# Fitting a helical minibinder to a bacterial FAS1 domain

A protein surface that mixes greasy side chains with charges and exposed backbone poses an awkward chemical problem. Covering the hydrocarbon releases water favorably, but any polar group covered along with it needs a new partner. The site explored here, on a bacterial FAS1 domain-containing protein, presented such a mixture across its helices, strands and loops.

Target sequence: MTAADLVDTLKGEGPFTVFAPSDDAFAALPEGTVETLVKPENKDRLTAILLLHVLPGKVMAADVAGQVLDPGTAGGATVHIDGSNGVTVNAANVVTADIECTNGVIHVIDAVLLPSG

Starting 69-residue minibinder: SNSFAKIFQLLLYVIPNQPKTVEEGLDIIEEAAEKLKEKLGKDYSEEIIEEAKELFRDIFPILFGDDDS

In silico complex, binder last:
Amino acid sequence: MTAADLVDTLKGEGPFTVFAPSDDAFAALPEGTVETLVKPENKDRLTAILLLHVLPGKVMAADVAGQVLDPGTAGGATVHIDGSNGVTVNAANVVTADIECTNGVIHVIDAVLLPSG
Amino acid sequence: SNSFAKIFQLLLYVIPNQPKTVEEGLDIIEEAAEKLKEKLGKDYSEEIIEEAKELFRDIFPILFGDDDS
């Protein structure tokens, strides 16, 4: 399966949920990670990381409060959302939730979501 | 670094807006800088905006599957 199959989710009408890393979220990445991701030969990897931050559907903080779920992202990989004690997405905390936009909602997270392996 | 974080934020804004061409996506990146400043208080320099545009050109075919640009 290719990236083209994964982008079929983006062709839907929306709305979408975006997990946007804060300015400081990149500080936890291993040294050199950003420099590597911006290289032309790593465009597929950068794209996979971006799509990991996008969910189909509008997921508000209230929708996940008290819930634990593993929704699929636009990239096809799943993320682990735990709303038991605030909201986390994998290891990242949502620090500002429910920023409504025209085509969905943005949640600011304190770490970058990365594919496992 | 802090500048890539801002580039990443601009790209994340563009993706759900489903641009049909590269040029449409570049316009949305400009709008994103204004909207994220309004909603999140973030400042995006011209240099950051141009870097986001260059990276968007590179990933557009991967995201949307066509050779339109």
């Amino acid at each position: 399966m290719t990236a083209a199959d994964l982008v079929d989710t983006l062709k839907g009408e929306g709305p979408f949920t975006v997990f946007a890393p804060s300015d400081d979220a990149f500080a936890a990445l291993p040294e050199g990670t950003v420099e590597t991701l911006v290289k032309p030969e790593n465009k597929d990897r950068l794209t996979a990381i971006l799509l990991l931050h996008v969910l189909p559907g509008k997921v508000m903080a209230a929708d996940v409060a008290g819930q634990v779920l593993d929704p699929g992202t636009a990239g096809g990989a799943t993320v682990h959302i735990d709303g038991s004690n605030g909201v986390t997405v994998n290891a990242a905390n949502v620090v500002t939730a429910d920023i409504e936009c025209t085509n969905g909602v943005i949640h600011v997270i304190d770490a970058v979501l990365l594919p496992s392996g | 670094s802090n500048s890539f974080a801002k580039i990443f934020q601009l790209l994340l804004y563009v993706i759900p807006n489903q641009p049909k061409t590269v040029e449409e996506g570049l316009d949305i990146i400009e709008e994103a800088a204004e909207k994220l400043k309004e909603k999140l208080g973030k400042d995006y320099s011209e240099e950051i905006i141009e870097e986001a545009k260059e990276l968007f050109r590179d990933i557009f075919p991967i995201l949307f599957g066509d050779d339109d640009s």

Every structure and effect on binding below was computed, so each is a presumably sensible estimate and none is a measurement.

In the starting model, the binder's first helix lay across a hydrophobic stretch that included target Val18, Phe26 and Leu50. Its second helix reached the target strand around Ile99, and its third rested on the target helix bearing Lys43 and Thr47. Each variant was made from, and compared with, the best design up to that point, called the parent.

## 1. L11F

L11F came out far behind in the prediction. Leu11, on the binder's first helix, had rested against target Leu50, but with phenylalanine there the binder could not be placed reliably. A rigid aromatic ring may have been too bulky for a spot that accommodated leucine.

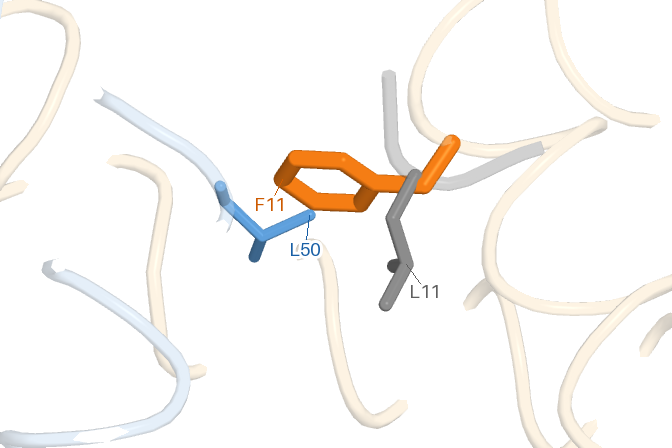
L11F beside target Leu50, with the old side chain gray, the new one orange and the target blue. The close-ups each come from a single predicted structure, whose polar contacts are dashed; some don't hold up in repeat predictions, and the text doesn't count them.

## 2. L12Q

Changing the next residue, L12Q, was predicted to impair binding severely. Binder Leu12 had sat among target Val18, Ala20, Leu50 and His53. Glutamine kept the first two contacts and hydrogen-bonded to the backbone of target Phe19, but let go of Leu50 and His53. Neither that bond nor new contacts farther along the binder seemed to repay the cost of putting an amide in a greasy hollow.

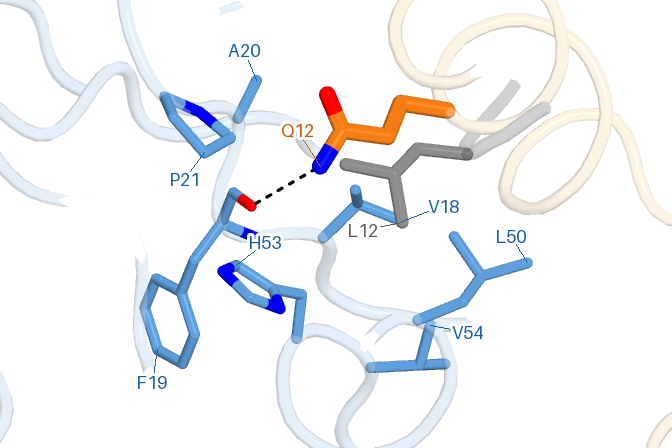
L12Q among target Val18, Phe19, Ala20, Leu50 and His53.

## 3. F4L, Q9I and K42F

The combination of F4L, Q9I and K42F was far inferior by the score. On the first helix, Phe4 had covered target Phe26, Val34 and Val38, while Gln9 hydrogen-bonded to target Asp23 and the backbone of Pro21. Lys42, in a binder loop, had formed a salt bridge with the same aspartate.

The variant yielded no trustworthy complex. It removed an aromatic ring and two polar partners at once, so the blame could not be divided.

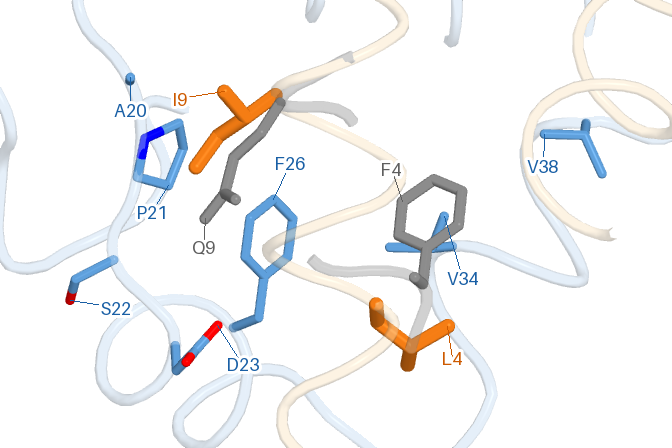
F4L and Q9I with target Pro21, Asp23, Phe26, Val34 and Val38.

## 4. D58T

With D58T, predicted binding was essentially unchanged. Aspartate and threonine both leaned on target Lys43 from the third helix, which suggested that a negative charge was dispensable here. The parent was retained.

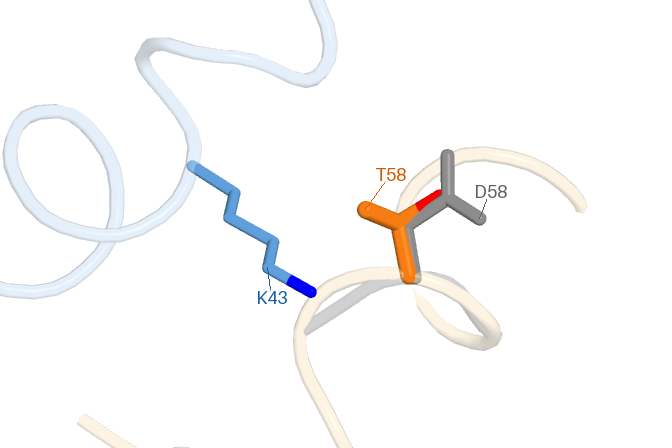
D58T next to target Lys43.

## 5. A5V

A5V was expected to reduce affinity sharply. Ala5, near the beginning of the first helix, had tucked against target Asp23 and Phe26, whereas the valine variant found no dependable docking position. Valine branches right beside the backbone, and that shape may have fitted poorly at such close quarters.

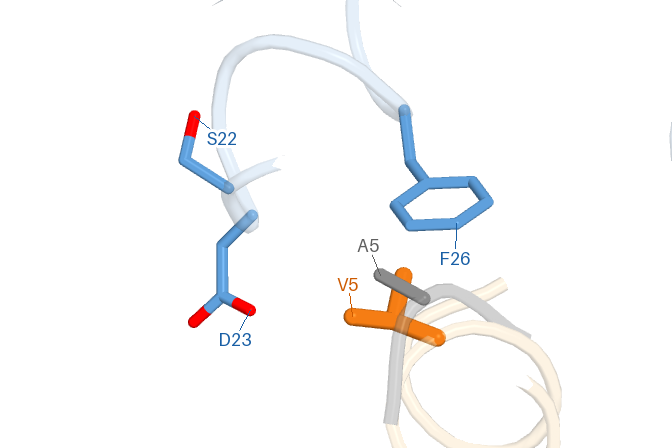
A5V facing target Ser22, Asp23 and Phe26.

## 6. I15W

The I15W variant was inferior by the score. Late in the first helix, Ile15 had touched target Leu10 and Leu50. Tryptophan kept Leu10 but exchanged Leu50 for Leu51 and Val54, and the neighboring binder Pro16 lost contact with target Phe16. The large ring probably found room at the expense of the surrounding fit.

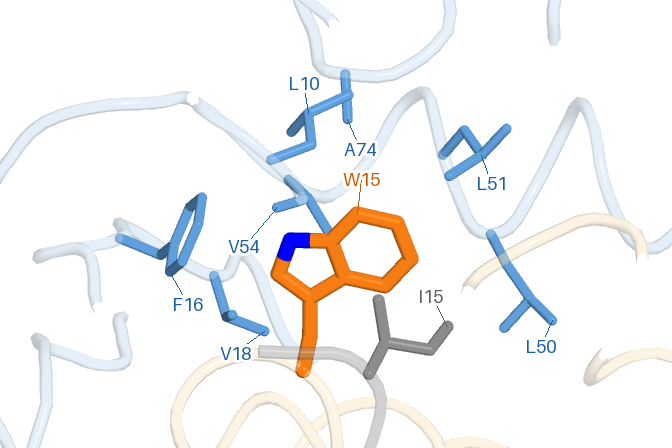
I15W with target Leu10, Phe16, Leu50, Leu51 and Val54.

## 7. F8K

F8K fell far behind the parent in the prediction. From the first helix, Phe8 had filled a pocket lined by target Pro21, Phe26, Leu46, Ile49, Leu50 and His53. No reliable arrangement emerged with lysine, presumably because a slim, charged chain could neither fill this largely nonpolar space nor shed its water cheaply.

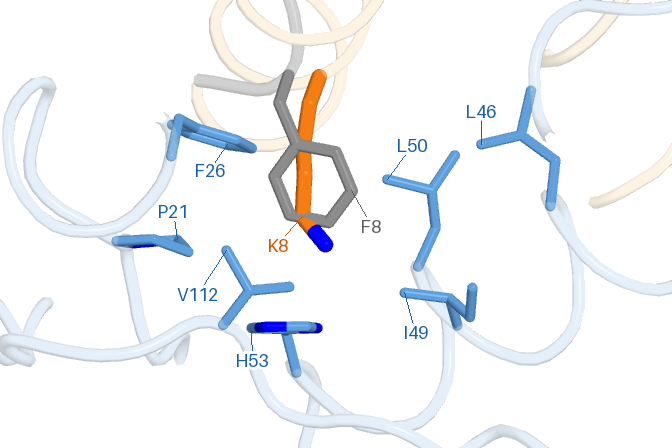
F8K amid target Pro21, Phe26, Leu46, Ile49, Leu50 and His53.

## 8. Q9G, L12I and L36V

Together, Q9G, L12I and L36V were predicted to impair binding. Glycine erased binder Gln9's hydrogen bonds to target Pro21 and Asp23, while Ile12 kept all of leucine's partners. On the second helix, Val36 gave up a marginal contact with target Ile106. The missing hydrogen bonds and glycine's tendency to loosen helices were plausible causes, though none of these changes was tested alone.

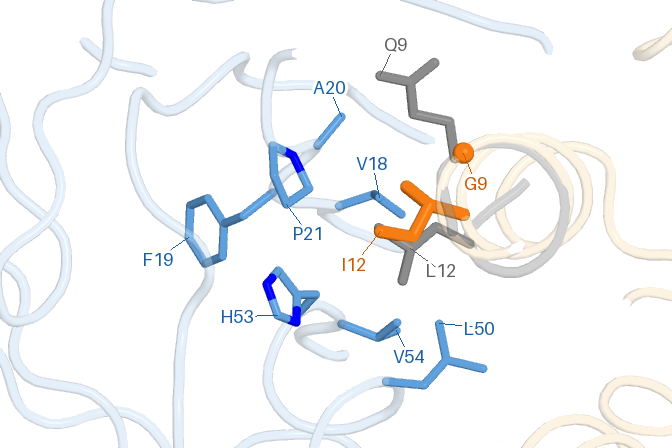
L12I and Q9G near target Val18, Ala20, Pro21, Leu50 and His53.

## 9. F4M

Reduced affinity was the expectation for F4M. Where binder Phe4 had spanned target Phe26, Val34 and Val38, methionine reached only Val34. Some distant contacts also disappeared, including binder Lys39's hydrogen bond to the backbone of target Glu100. This patch appeared to reward the breadth of a ring as well as its greasiness.

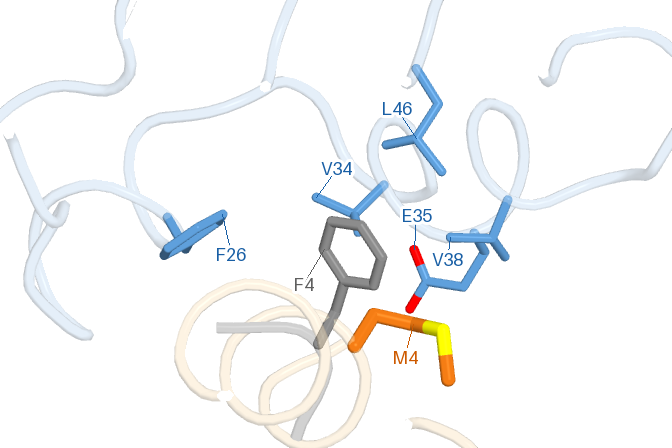
F4M against target Phe26, Val34 and Val38.

## 10. L12A, Q18A and I62E

The variant carrying L12A, Q18A and I62E came out behind in the prediction. Binder Ala12 only grazed target Val18, leaving leucine's hollow mostly empty. In the following loop, Ala18 lost glutamine's hydrogen bond to the backbone of target Gly12 and its contact with Phe16.

On the third helix, Ile62 had touched target Lys43, Asp44 and Thr47. Glutamate still lay against Lys43 but brought a negative charge close to Asp44. Any of the three changes could have contributed.

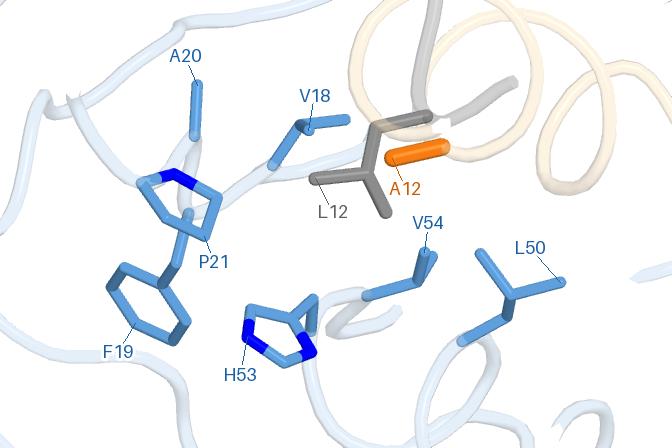
L12A with target Val18, Ala20, Leu50 and His53.

## 11. A5P

A5P was predicted to improve binding, and the variant became the new parent. Proline touched target Asp23 and Phe26 just as alanine had, so the contacts did not explain the gain. Proline disrupts the middle of a helix but is often comfortable in the first turn, where it may have steadied the binder. Set beside A5V, this suggested that shape and backbone preference mattered more than size alone.

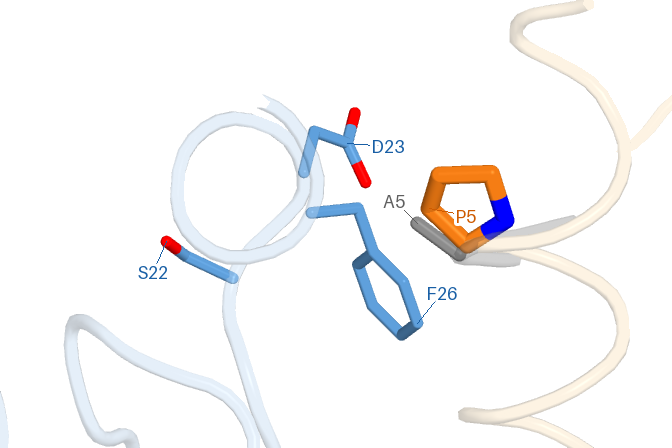
A5P beside target Ser22, Asp23 and Phe26.

## 12. K20H, I59L and L63I

Adding K20H, I59L and L63I gave a design that was superior by the score, and all three were carried forward. On the third helix, Ile59 had only brushed the target in the parent, whereas Leu59 settled against target Lys43 and Leu46. Binder Ile63 kept target Thr47 but released Leu51, which binder Ile15 picked up. Loop position 20 had no lasting contact before or after. A better-seated third helix was one possible explanation, but no single change could be credited.

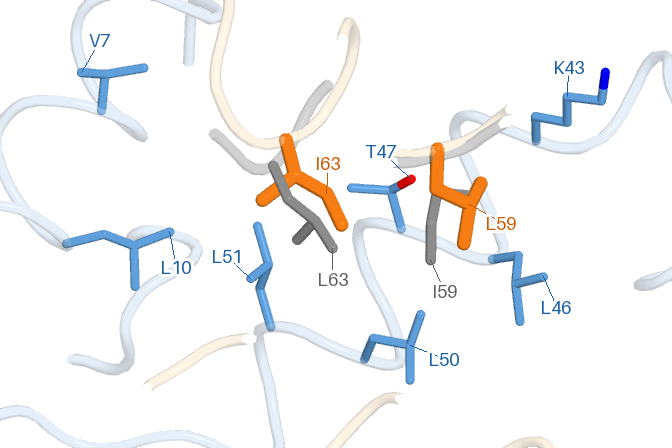
L63I and I59L along target Lys43, Leu46, Thr47 and Leu51.

## 13. P16A

P16A was expected to enhance affinity and was incorporated into the parent. At the far end of the first helix, Pro16 had touched target Phe16 and Val18 and made a backbone hydrogen bond to Asn103. Alanine kept only Phe16, and binder Lys6 and Gln9 lost their links to target Asp23.

These losses offered no explanation for the improvement. Alanine restores the backbone NH that proline lacks, so it may have let the helix finish with less strain.

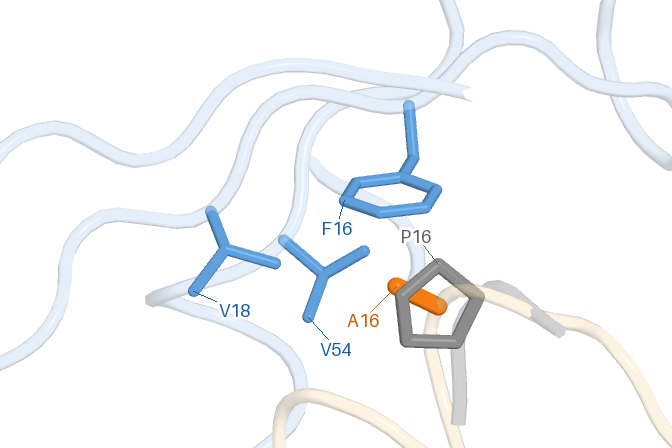
P16A near target Phe16, Val18 and Val54.

## 14. K35H

K35H finished about level with the parent in the prediction and was not kept. On the second helix, Lys35 had skimmed target Thr102. Histidine instead met target Cys101, as did binder Tyr13, but the added contact apparently counted for little.

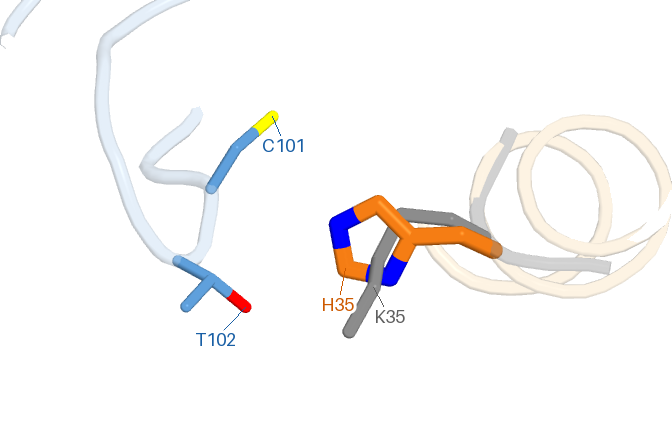
K35H with target Cys101 and Thr102.

## 15. Y13L

By the score, Y13L was comparable to the parent, which stayed in place. Tyr13, on the first helix, had made glancing contact with target Phe16 and Cys101. Leucine sat against Phe16 and Ile106, and binder Lys6 and Gln9 regained their links to target Asp23. Again, extra contacts brought no clear predicted benefit.

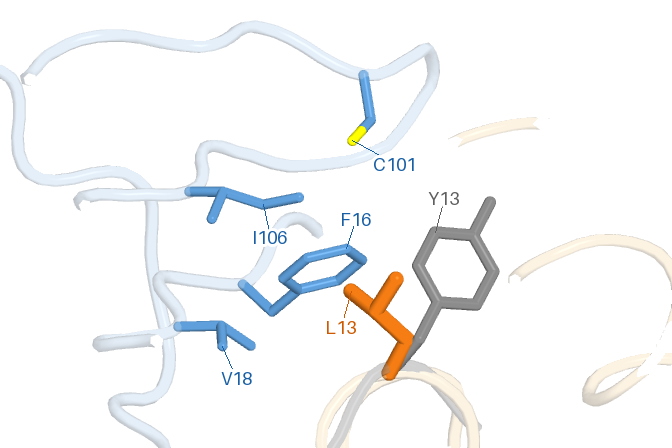
Y13L among target Phe16, Val18, Cys101 and Ile106.

## 16. L40Y

A large reduction in affinity was predicted for L40Y. In the parent, Leu40 of the second helix lay just within reach of target Ile99 and Val108. Tyrosine held no consistent contact, binder Lys39 lost its grip on target Ile99 and Glu100, and binder Lys42 lost its salt bridge to target Asp23. The larger side chain seemed to dislodge its neighbors, even though leucine itself had touched so little.

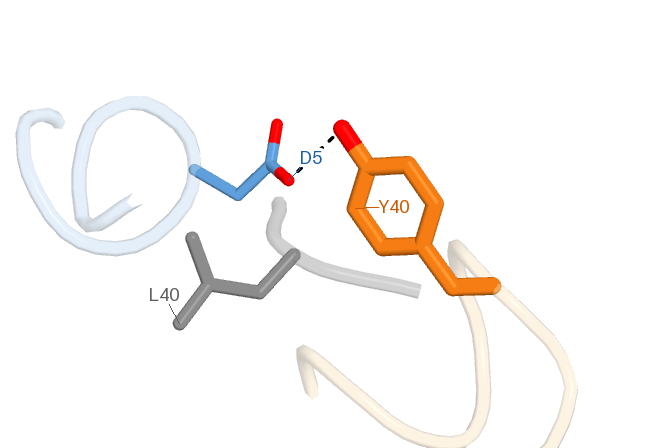
L40Y with target Asp5, the old binder superimposed on the new pose.

## 17. I15V, L55E and I63F

Combining I15V, L55E and I63F put the variant far behind in the prediction. Binder Val15 no longer reached target Leu50, and Glu55, on the third helix, abandoned leucine's contact with target Leu46. Binder Phe63 traded target Thr47 for Leu10, Leu50 and Leu51. The lost hydrophobic contacts may have outweighed the new ones, or the ring may have shifted the binder, but the effects could not be separated.

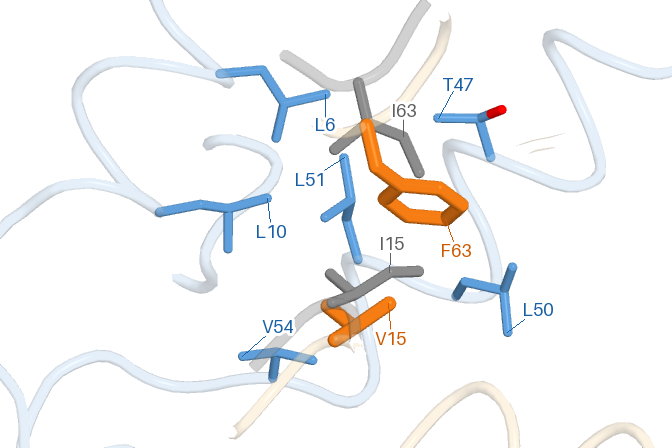
I63F and I15V with target Leu10, Thr47, Leu50, Leu51 and Val54.

## The final design

The best design was variant 13, which carried A5P, P16A, K20H, I59L and L63I. It came out far ahead of the starting binder in the prediction, with a confidently modelled interface.

Final sequence: SNSFPKIFQLLLYVIANQPHTVEEGLDIIEEAAEKLKEKLGKDYSEEIIEEAKELFRDLFPIIFGDDDS

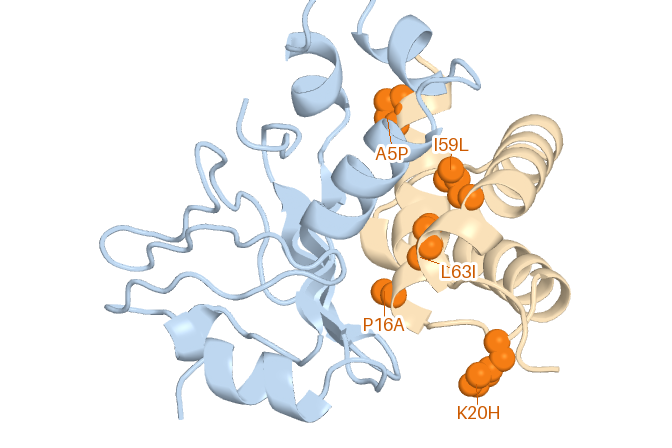
The final complex, with the target pale blue, the binder pale orange and the side chains that differ from the start as orange spheres.

## What this target wants from a binder

The predictions favored a closely fitted hydrophobic face on the first helix. That meant a broad ring at binder position 4 over target Phe26, Val34 and Val38, and another at position 8 in the pocket between target Phe26 and Leu50. Medium-sized aliphatic side chains at binder positions 11, 12 and 15 gathered around that same leucine. Proline was preferred at position 5 and alanine at 16, possibly for their effects on the helix itself.

Around this core, the favored design kept binder Gln9 and Lys39 hydrogen-bonded to the target backbone, and Lys42 paired with target Asp23. Its third helix laid Leu55, Leu59, Ile62 and Ile63 along target Lys43, Leu46 and Thr47. These preferences were less certain, since they rested on modelled contacts and grouped changes. Binder positions 13, 35 and 58 each tolerated the one alternative tried.

The predictions argued against polar or charged side chains at binder positions 8 and 12, methionine at 4, valine at 5, and bulky aromatics at 11, 15 and 40. Added contacts alone were a poor guide, and the designs that fared best kept the size and shape of the hydrophobic core intact.